The target is a DUF2007 domain-containing protein from Candidatus Bipolaricaulota: MSDWEVLTTVIGEPQAQLVASFLRAEGIPVQFRTHVPPSVYPFTVNGLAEVRILVPTADLDRARDALAAFETGAEHDSGERADL

The starting design is a 93-residue minibinder: DLSPEEEAKLTPAERHAYMLQLGIDILVILTKNIIALRKEFKESSDKKGRKEKKAKIDKLIRLKKKFKRIVLRNFPEVSEEELDELVAEGVNQ

Here is the predicted structure of the unmutated complex.
């Protein structure tokens, strides 16, 4: 079976690199799977292609937790105080 | 952009700065796409095409707002005003 699972899909290579940089800093290996899109605009604004971000299956749960913390900074338990 | 091998060599401070620049780049790309789509929307008379463009513009605006919050939260050394200026500079290049 595959050792890698899709963590999330993002839009644009810079977003993919940002998420990957954060996860790699946490010690989580990251791979990308890029779909090559047709350009829909006359000026090429790169970076809007969908990128699938893959992590090892063993790291999937902690990768989800790390990504959520990066995006919101919120803790998971409902009893904790947010930044009132 | 750095390769995975080059990224692995970054110190924590260098990675922090690299990640900030990536966040700015995301906001620049989103802003350029919003501008381009708004121009095409103004020039379009096709009802279905206009509706599809409006929906995409709205999605990109929401995504830009989301990423702006992520950048400001993770890079507290940068104020919202400073971030807006950096993004505007990137859009004008």
């Amino acid at each position: 079976m595959s050792d890698w699972e899709v963590l999330t899909t993002v839009i644009g290579e810079p977003q993919a690199q940002l998420v990957a940089s954060f996860l790699r800093a946490e010690g989580i290996p990251v791979q990308f799977r890029t779909h090559v899109p047709p350009s829909v605009y006359p000026f090429t604004v790169n970076g809007l292609a969908e990128v699938r971000i893959l992590v090892p299956t063993a790291d999937l749960d902690r990768a989800r937790d790390a990504l959520a913390a990066f995006e919101t900074g919120a803790e998971h338990d409902s009893g904790e105080r947010a930044d009132l | 952009d750095l390769s995975p091998e080059e990224e692995a060599k970054l110190t924590p401070a260098e990675r922090h700065a690299y990640m900030l620049q990536l966040g700015i780049d995301i906001l620049v790309i989103l802003t350029k796409n919003i501008i381009a789509l708004r121009k095409e929307f103004k020039e379009s008379s096709d009802k279905k095409g206009r509706k599809e463009k409006k929906a995409k513009i709205d999605k990109l605006i929401r995504l830009k707002k989301k990423f702006k919050r992520i950048v400001l939260r993770n890079f507290p050394e940068v104020s919202e005003e400073e971030l807006d200026e950096l993004v505007a500079e990137g859009v004008n290049q």

All structures and outcomes here are computed rather than measured, so real binding may differ.

The site centres on a target helix bearing P14, Q15, Q17, L18, S21, F22, R24 and A25. The binder's second helix lies along it and extends to target loop residue L48. Its first helix meets target S21 and R24, while its third touches target Q15 and the stretch from F70 to G73. Every replacement is in the binder, and each variant is made from and compared with the incumbent, the best design so far.

Does I26K make the binder bind the target better?

Prediction: No, it binds far worse. Binder I26, in the second helix, rests against target P14, Q15 and L18. With lysine there, the complex cannot be modelled reliably. A long, charged side chain is probably hard to accommodate in this partly nonpolar spot.

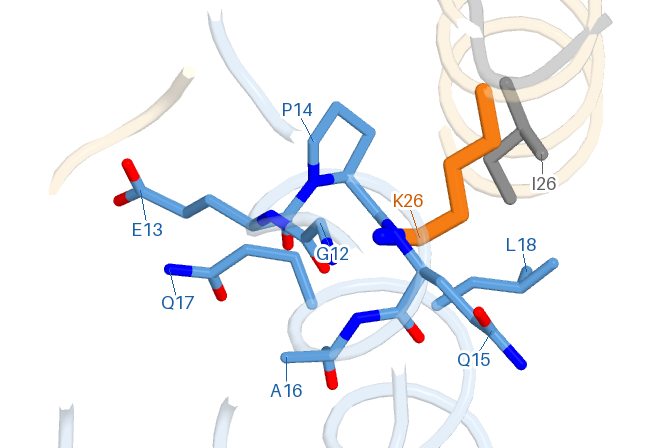
I26K is overlaid on the earlier design's pose near target P14, Q15 and L18, with the old side chain gray, the new one orange and target residues blue. Each close-up shows one of several predicted models, with close polar atoms joined by dashes; the text counts only contacts that most of the models share.

Does L37R improve binding, or is it a liability?

Prediction: It's a liability. Binder L37, farther along the second helix, has no consistent target contact, yet arginine leaves the binder's placement uncertain. The starting contacts do not explain the loss.

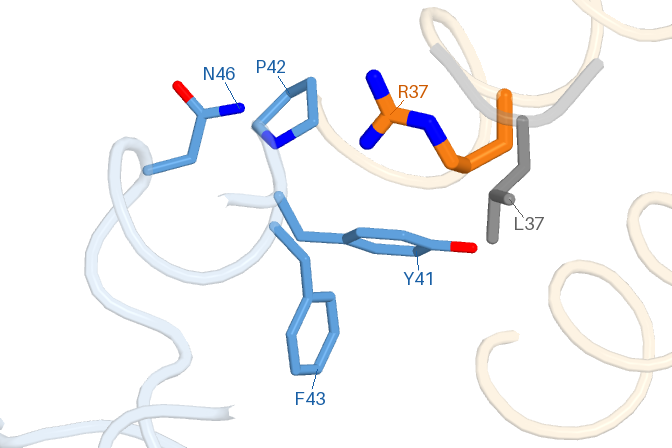
L37R is shown with target Y41, P42, F43 and N46.

Could R15W give the binder a tighter hold on the target?

Prediction: No, a looser hold. Early in the second helix, binder R15 hydrogen-bonds to the backbone of target S21 and leans on A25. The tryptophan variant has no dependable docked arrangement, perhaps because a rigid ring cannot reproduce arginine's flexible polar reach.

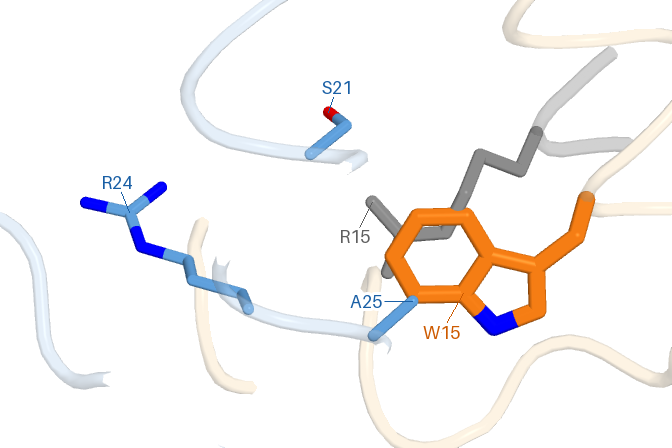
R15W is shown with target S21, R24 and A25.

Does the binder bind better with N33Y?

Prediction: No, it binds worse. Binder N33, in the second helix, sits against target L48, and tyrosine yields no convincing complex. Its ring may be too bulky beside this target loop.

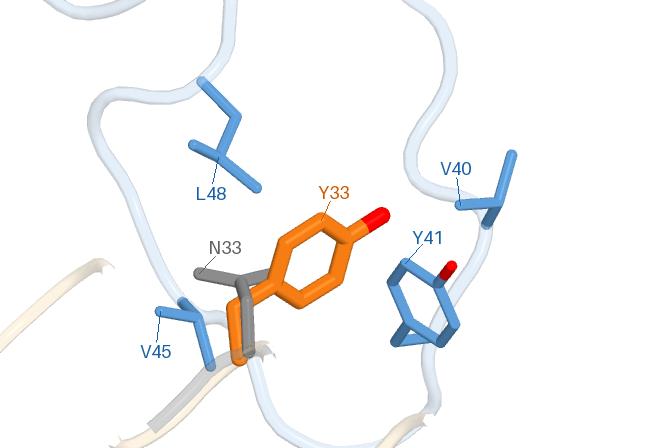
N33Y is overlaid on the earlier design's pose near target V40, Y41, V45 and L48.

Is N33K a help to binding or a liability?

Prediction: It's a serious liability. Replacing the same asparagine beside target L48 again leaves the docking unresolved. Both results suggest a need for a compact side chain, with charge perhaps adding a penalty. The starting design remains the incumbent.

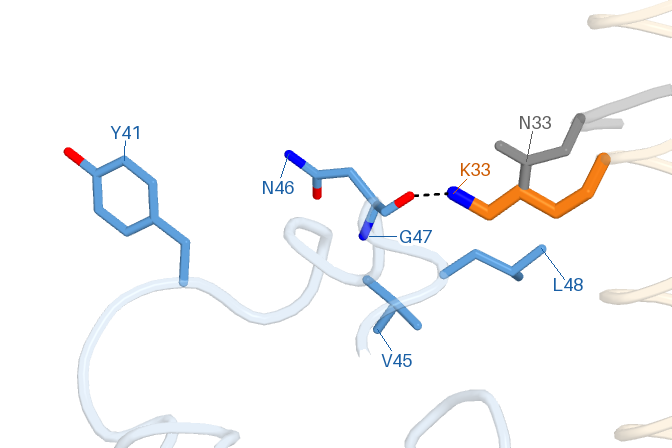
N33K is shown with target N46, G47 and L48.

Could D1S tighten the binder's hold?

Prediction: Yes, a tighter hold. At the binder's N-terminus, D1 puts a negative charge near target E13. Serine instead settles against target Q17, and relief from repulsion is a likely reason for the gain. D1S is carried forward.

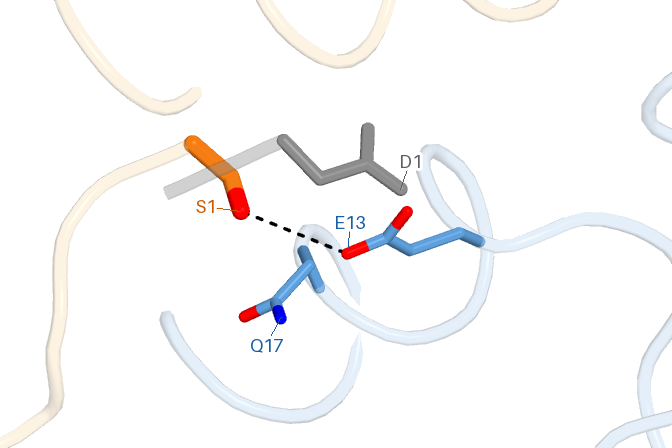
D1S is shown with target E13 and Q17.

Does K56M make the binder bind better?

Prediction: Yes, binding goes up. Binder K56, in the third helix, has no regular partner, whereas methionine lies against target Y41 and F43. Binder L37 and K53 also gain contact with target F43, and binder E52 with target P42. A flexible nonpolar side chain seems to suit these aromatic rings and help engage their loop. K56M joins the incumbent.

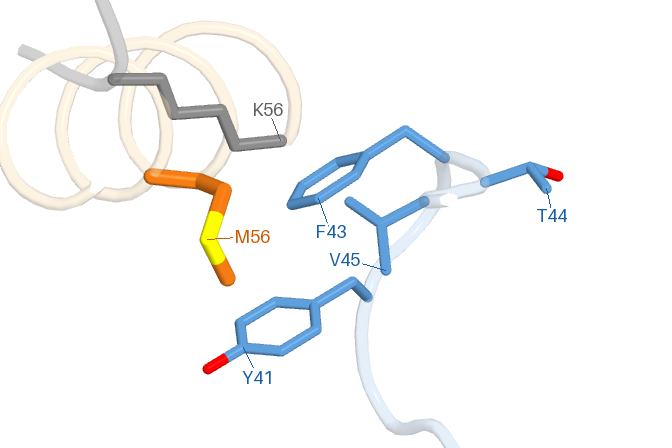
K56M is shown with target Y41, F43, T44 and V45.

Does E40M improve binding, or does it get in the way?

Prediction: It gets in the way. Binder E40, in the second helix, only grazes target F43 and T44, and methionine finds no lasting contact. Binder I26 also loses target L18, and binder E52 loses target P42. Simply being nonpolar near this loop is apparently not enough.

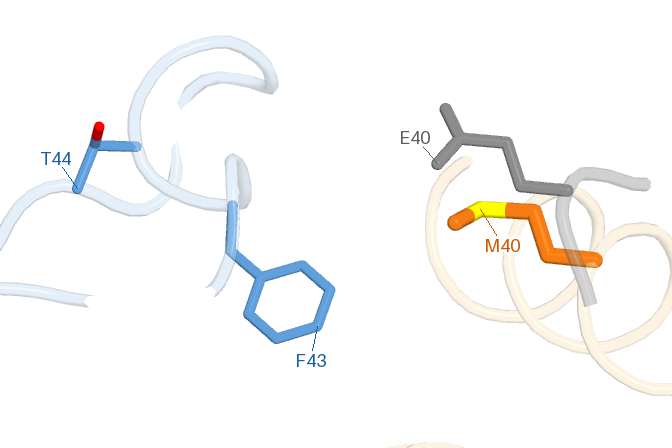
E40M is shown with target F43 and T44.

Could K53I give the binder a firmer grip?

Prediction: No, the grip stays similar. Either side chain at this third-helix position rests on target F43, so lysine's hydrocarbon stem may already suffice. Elsewhere, binder R73 gains a hydrogen bond to the backbone of target G73, while binder N74 loses one to target F70. The incumbent keeps K53.

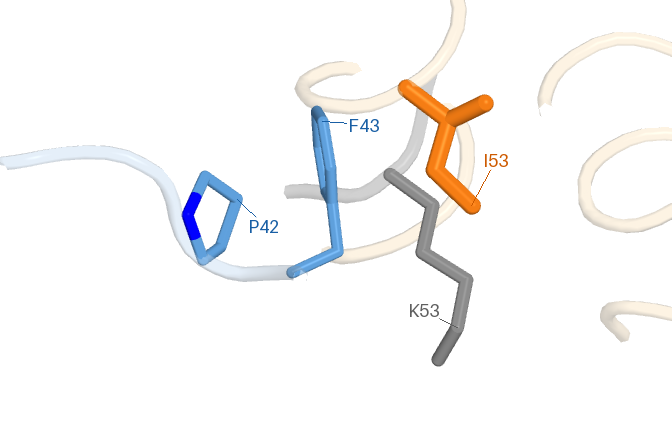
K53I is shown with target P42 and F43.

Does M19V lead to better binding?

Prediction: No, binding drops. From the second helix, binder M19 spans target L18, S21, F22 and F70, but valine reaches only L18. Binder R15 also loses target A25, and binder I29 loses target G47. The short, branched replacement probably underfills this broad, largely hydrophobic patch.

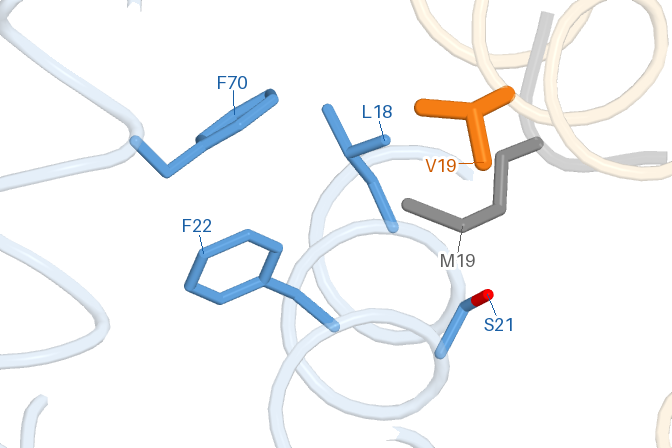
M19V is shown with target L18, S21, F22 and F70.

Does E7T strengthen binding or weaken it?

Prediction: It weakens it. Binder E7, in the first helix, forms a salt bridge with target R24 and both touches and hydrogen-bonds to target S21. Threonine merely brushes that serine, and binder R15 loses a hydrogen bond to it too. Glutamate's length and charge both appear useful.

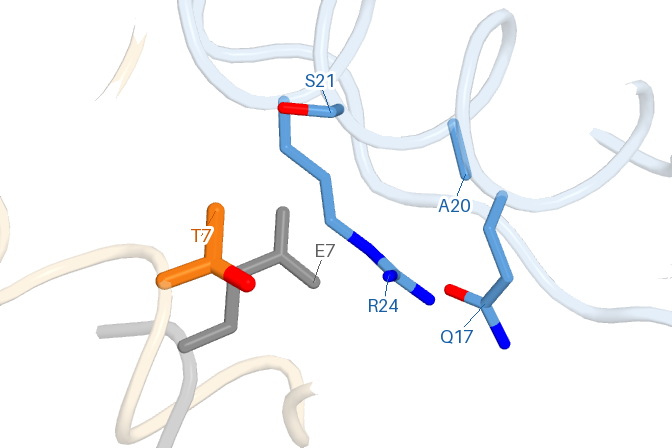
E7T is shown with target S21 and R24.

Could F67N give the binder a tighter hold?

Prediction: Yes, the hold tightens. Binder F67, in the third helix, presses against target Q15, whereas asparagine hydrogen-bonds to it. An amide plausibly makes a better partner for glutamine than a nonpolar ring does. The incumbent now carries D1S/K56M/F67N.

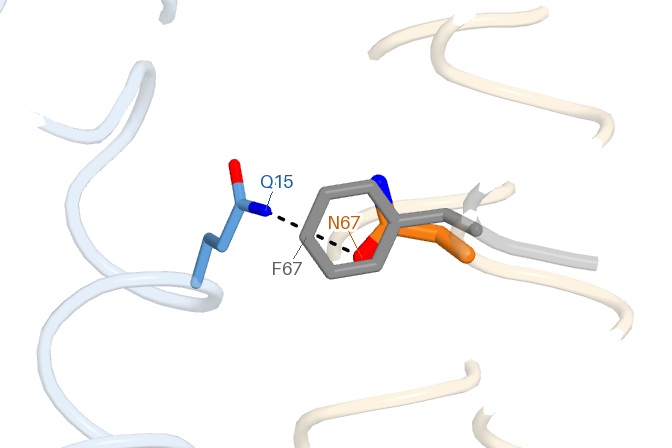
F67N is shown with target Q15.

Does G23M make the binder bind the target better?

Prediction: No, it binds worse. Binder G23, in the second helix, scarcely reaches target L18. Methionine makes that contact, but binder S1 loses a hydrogen bond to target E13, binder M19 leaves target S21, and binder K66 loses its salt bridge to target E71. The added bulk may nudge the binder out of position.

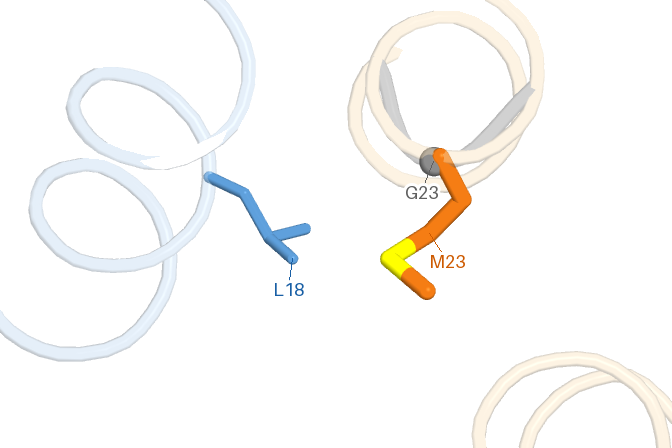
G23M is shown with target L18.

Does R73K improve binding, or is it a liability?

Prediction: Neither; it's neutral. Late in the binder's third helix, both long, positive side chains lie against target G73. Binder P4 loses contact with target R24 at no evident cost. R73 stays.

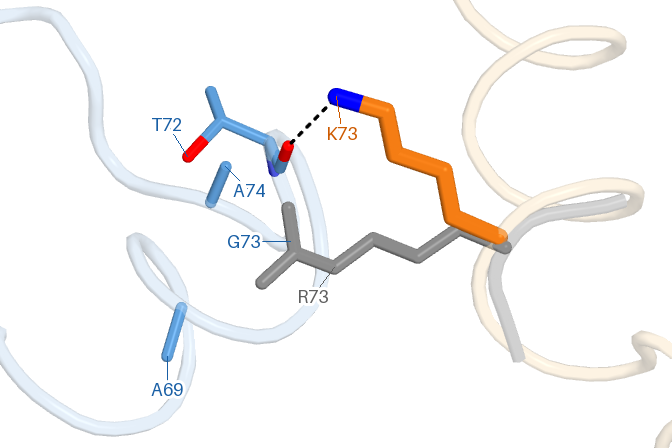
R73K is shown with target T72, G73 and A74.

Could I26L strengthen the hold on the target?

Prediction: No, the hold stays similar. In this comparison both isomers rest against target Q15, although binder N67 loses its hydrogen bond to that residue. Reshaping the nonpolar side chain seems to offer little, and the incumbent is unchanged.

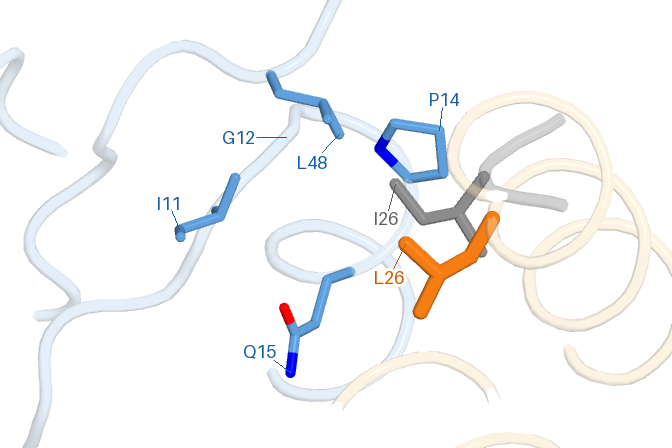
I26L is shown with target I11, P14 and Q15.

Does the binder bind better with I29L?

Prediction: Yes, binding goes up. Binder I29, in the second helix, touches target P14, G47 and L48, and leucine keeps the last two. Binder E40 now meets target F43 and hydrogen-bonds to the backbone of T44, while binder K53 bonds to the backbone of target P42. Binder S1 and P4 lose target Q17 and R24, respectively. The shifted branch may seat the binder better against the loop. I29L is carried forward.

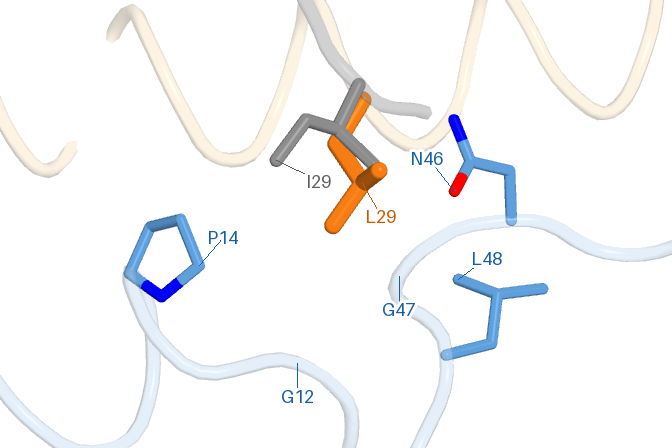
I29L is shown with target P14, G47 and L48.

Does I26S help binding or hinder it?

Prediction: It helps. Binder I26 contacts target P14, Q15 and L18; serine keeps the first two and adds a hydrogen bond to Q15. Binder S1, L63 and N67 gain contacts with target Q17, I11 and Q15, respectively, while binder M19 loses target F70. Alongside the lysine and leucine variants, this suggests that the position tolerates nonpolar groups but favors a small, uncharged hydrogen-bonding one. I26S joins the incumbent.

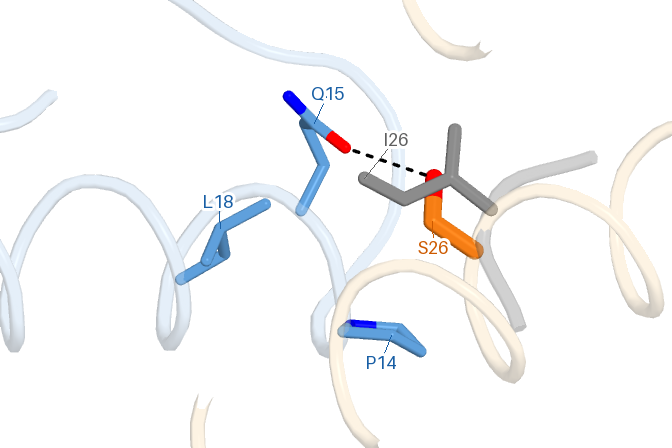
I26S is shown with target P14, Q15 and L18.

Could I70L tighten the binder's grip?

Prediction: No, the grip is much the same. Both side chains at this third-helix position lie against target F70 and E71, as their similar chemistry would suggest. Binder M19 regains target F70 without a clear benefit, so I70 stays.

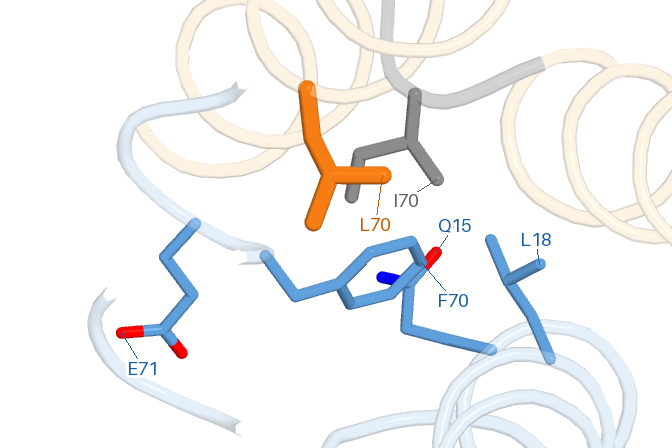
I70L is shown with target F70 and E71.

Does K66I make the binder bind better?

Prediction: No, binding stays about the same. Binder K66, in the third helix, forms a salt bridge with target E71, while isoleucine has no persistent partner. The bridge may contribute little, as is common for charge pairs exposed to water. K66 stays.

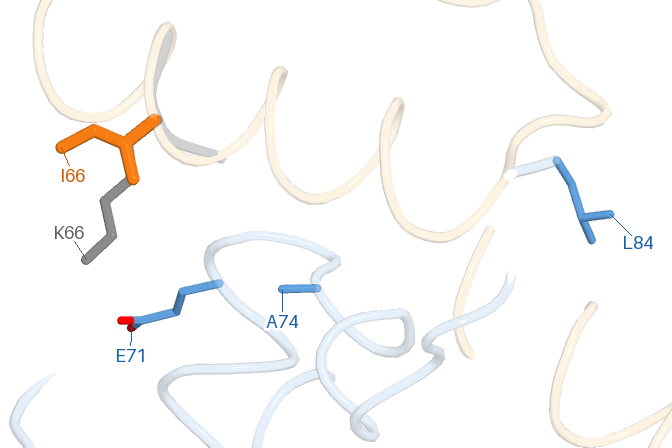
K66I is shown with target E71, A74 and L84.

The best design overall carries D1S/I26S/I29L/K56M/F67N. It is predicted to bind far better than the start, and its interface is modelled with confidence.

Its sequence is: SLSPEEEAKLTPAERHAYMLQLGIDSLVLLTKNIIALRKEFKESSDKKGRKEKKAMIDKLIRLKKKNKRIVLRNFPEVSEEELDELVAEGVNQ

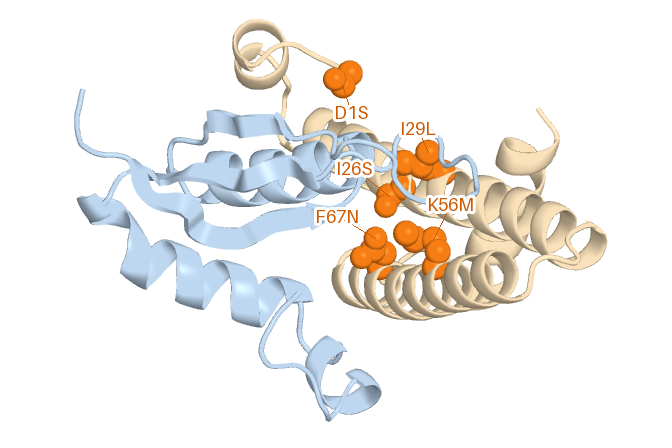
The whole final complex is shown with the target pale blue, the binder pale orange and the side chains that differ from the start as orange spheres.

The predictions favor a binder that matches each part of this target with its own chemistry. Target Q15 is best met by small, neutral hydrogen-bonding partners, binder S26 and N67. The hydrophobic patch at target L18 and F22 suits the long binder M19, with glycine left at binder position 23. Target S21 and R24 call for the polar reach of binder E7 and R15, and near target E13 a neutral binder S1 is preferred to an acid. Along the target loop, the models favor binder M56 against target Y41 and F43, and binder L29 and a compact N33 beside target L48.

They disfavor lysine at binder positions 26 and 33, arginine at 37, bulky rings at 15 and 33, methionine at 23 and 40, and shorter side chains at 7 and 19. Binder positions 53, 66, 70 and 73 accept the replacements tried with little change in predicted binding.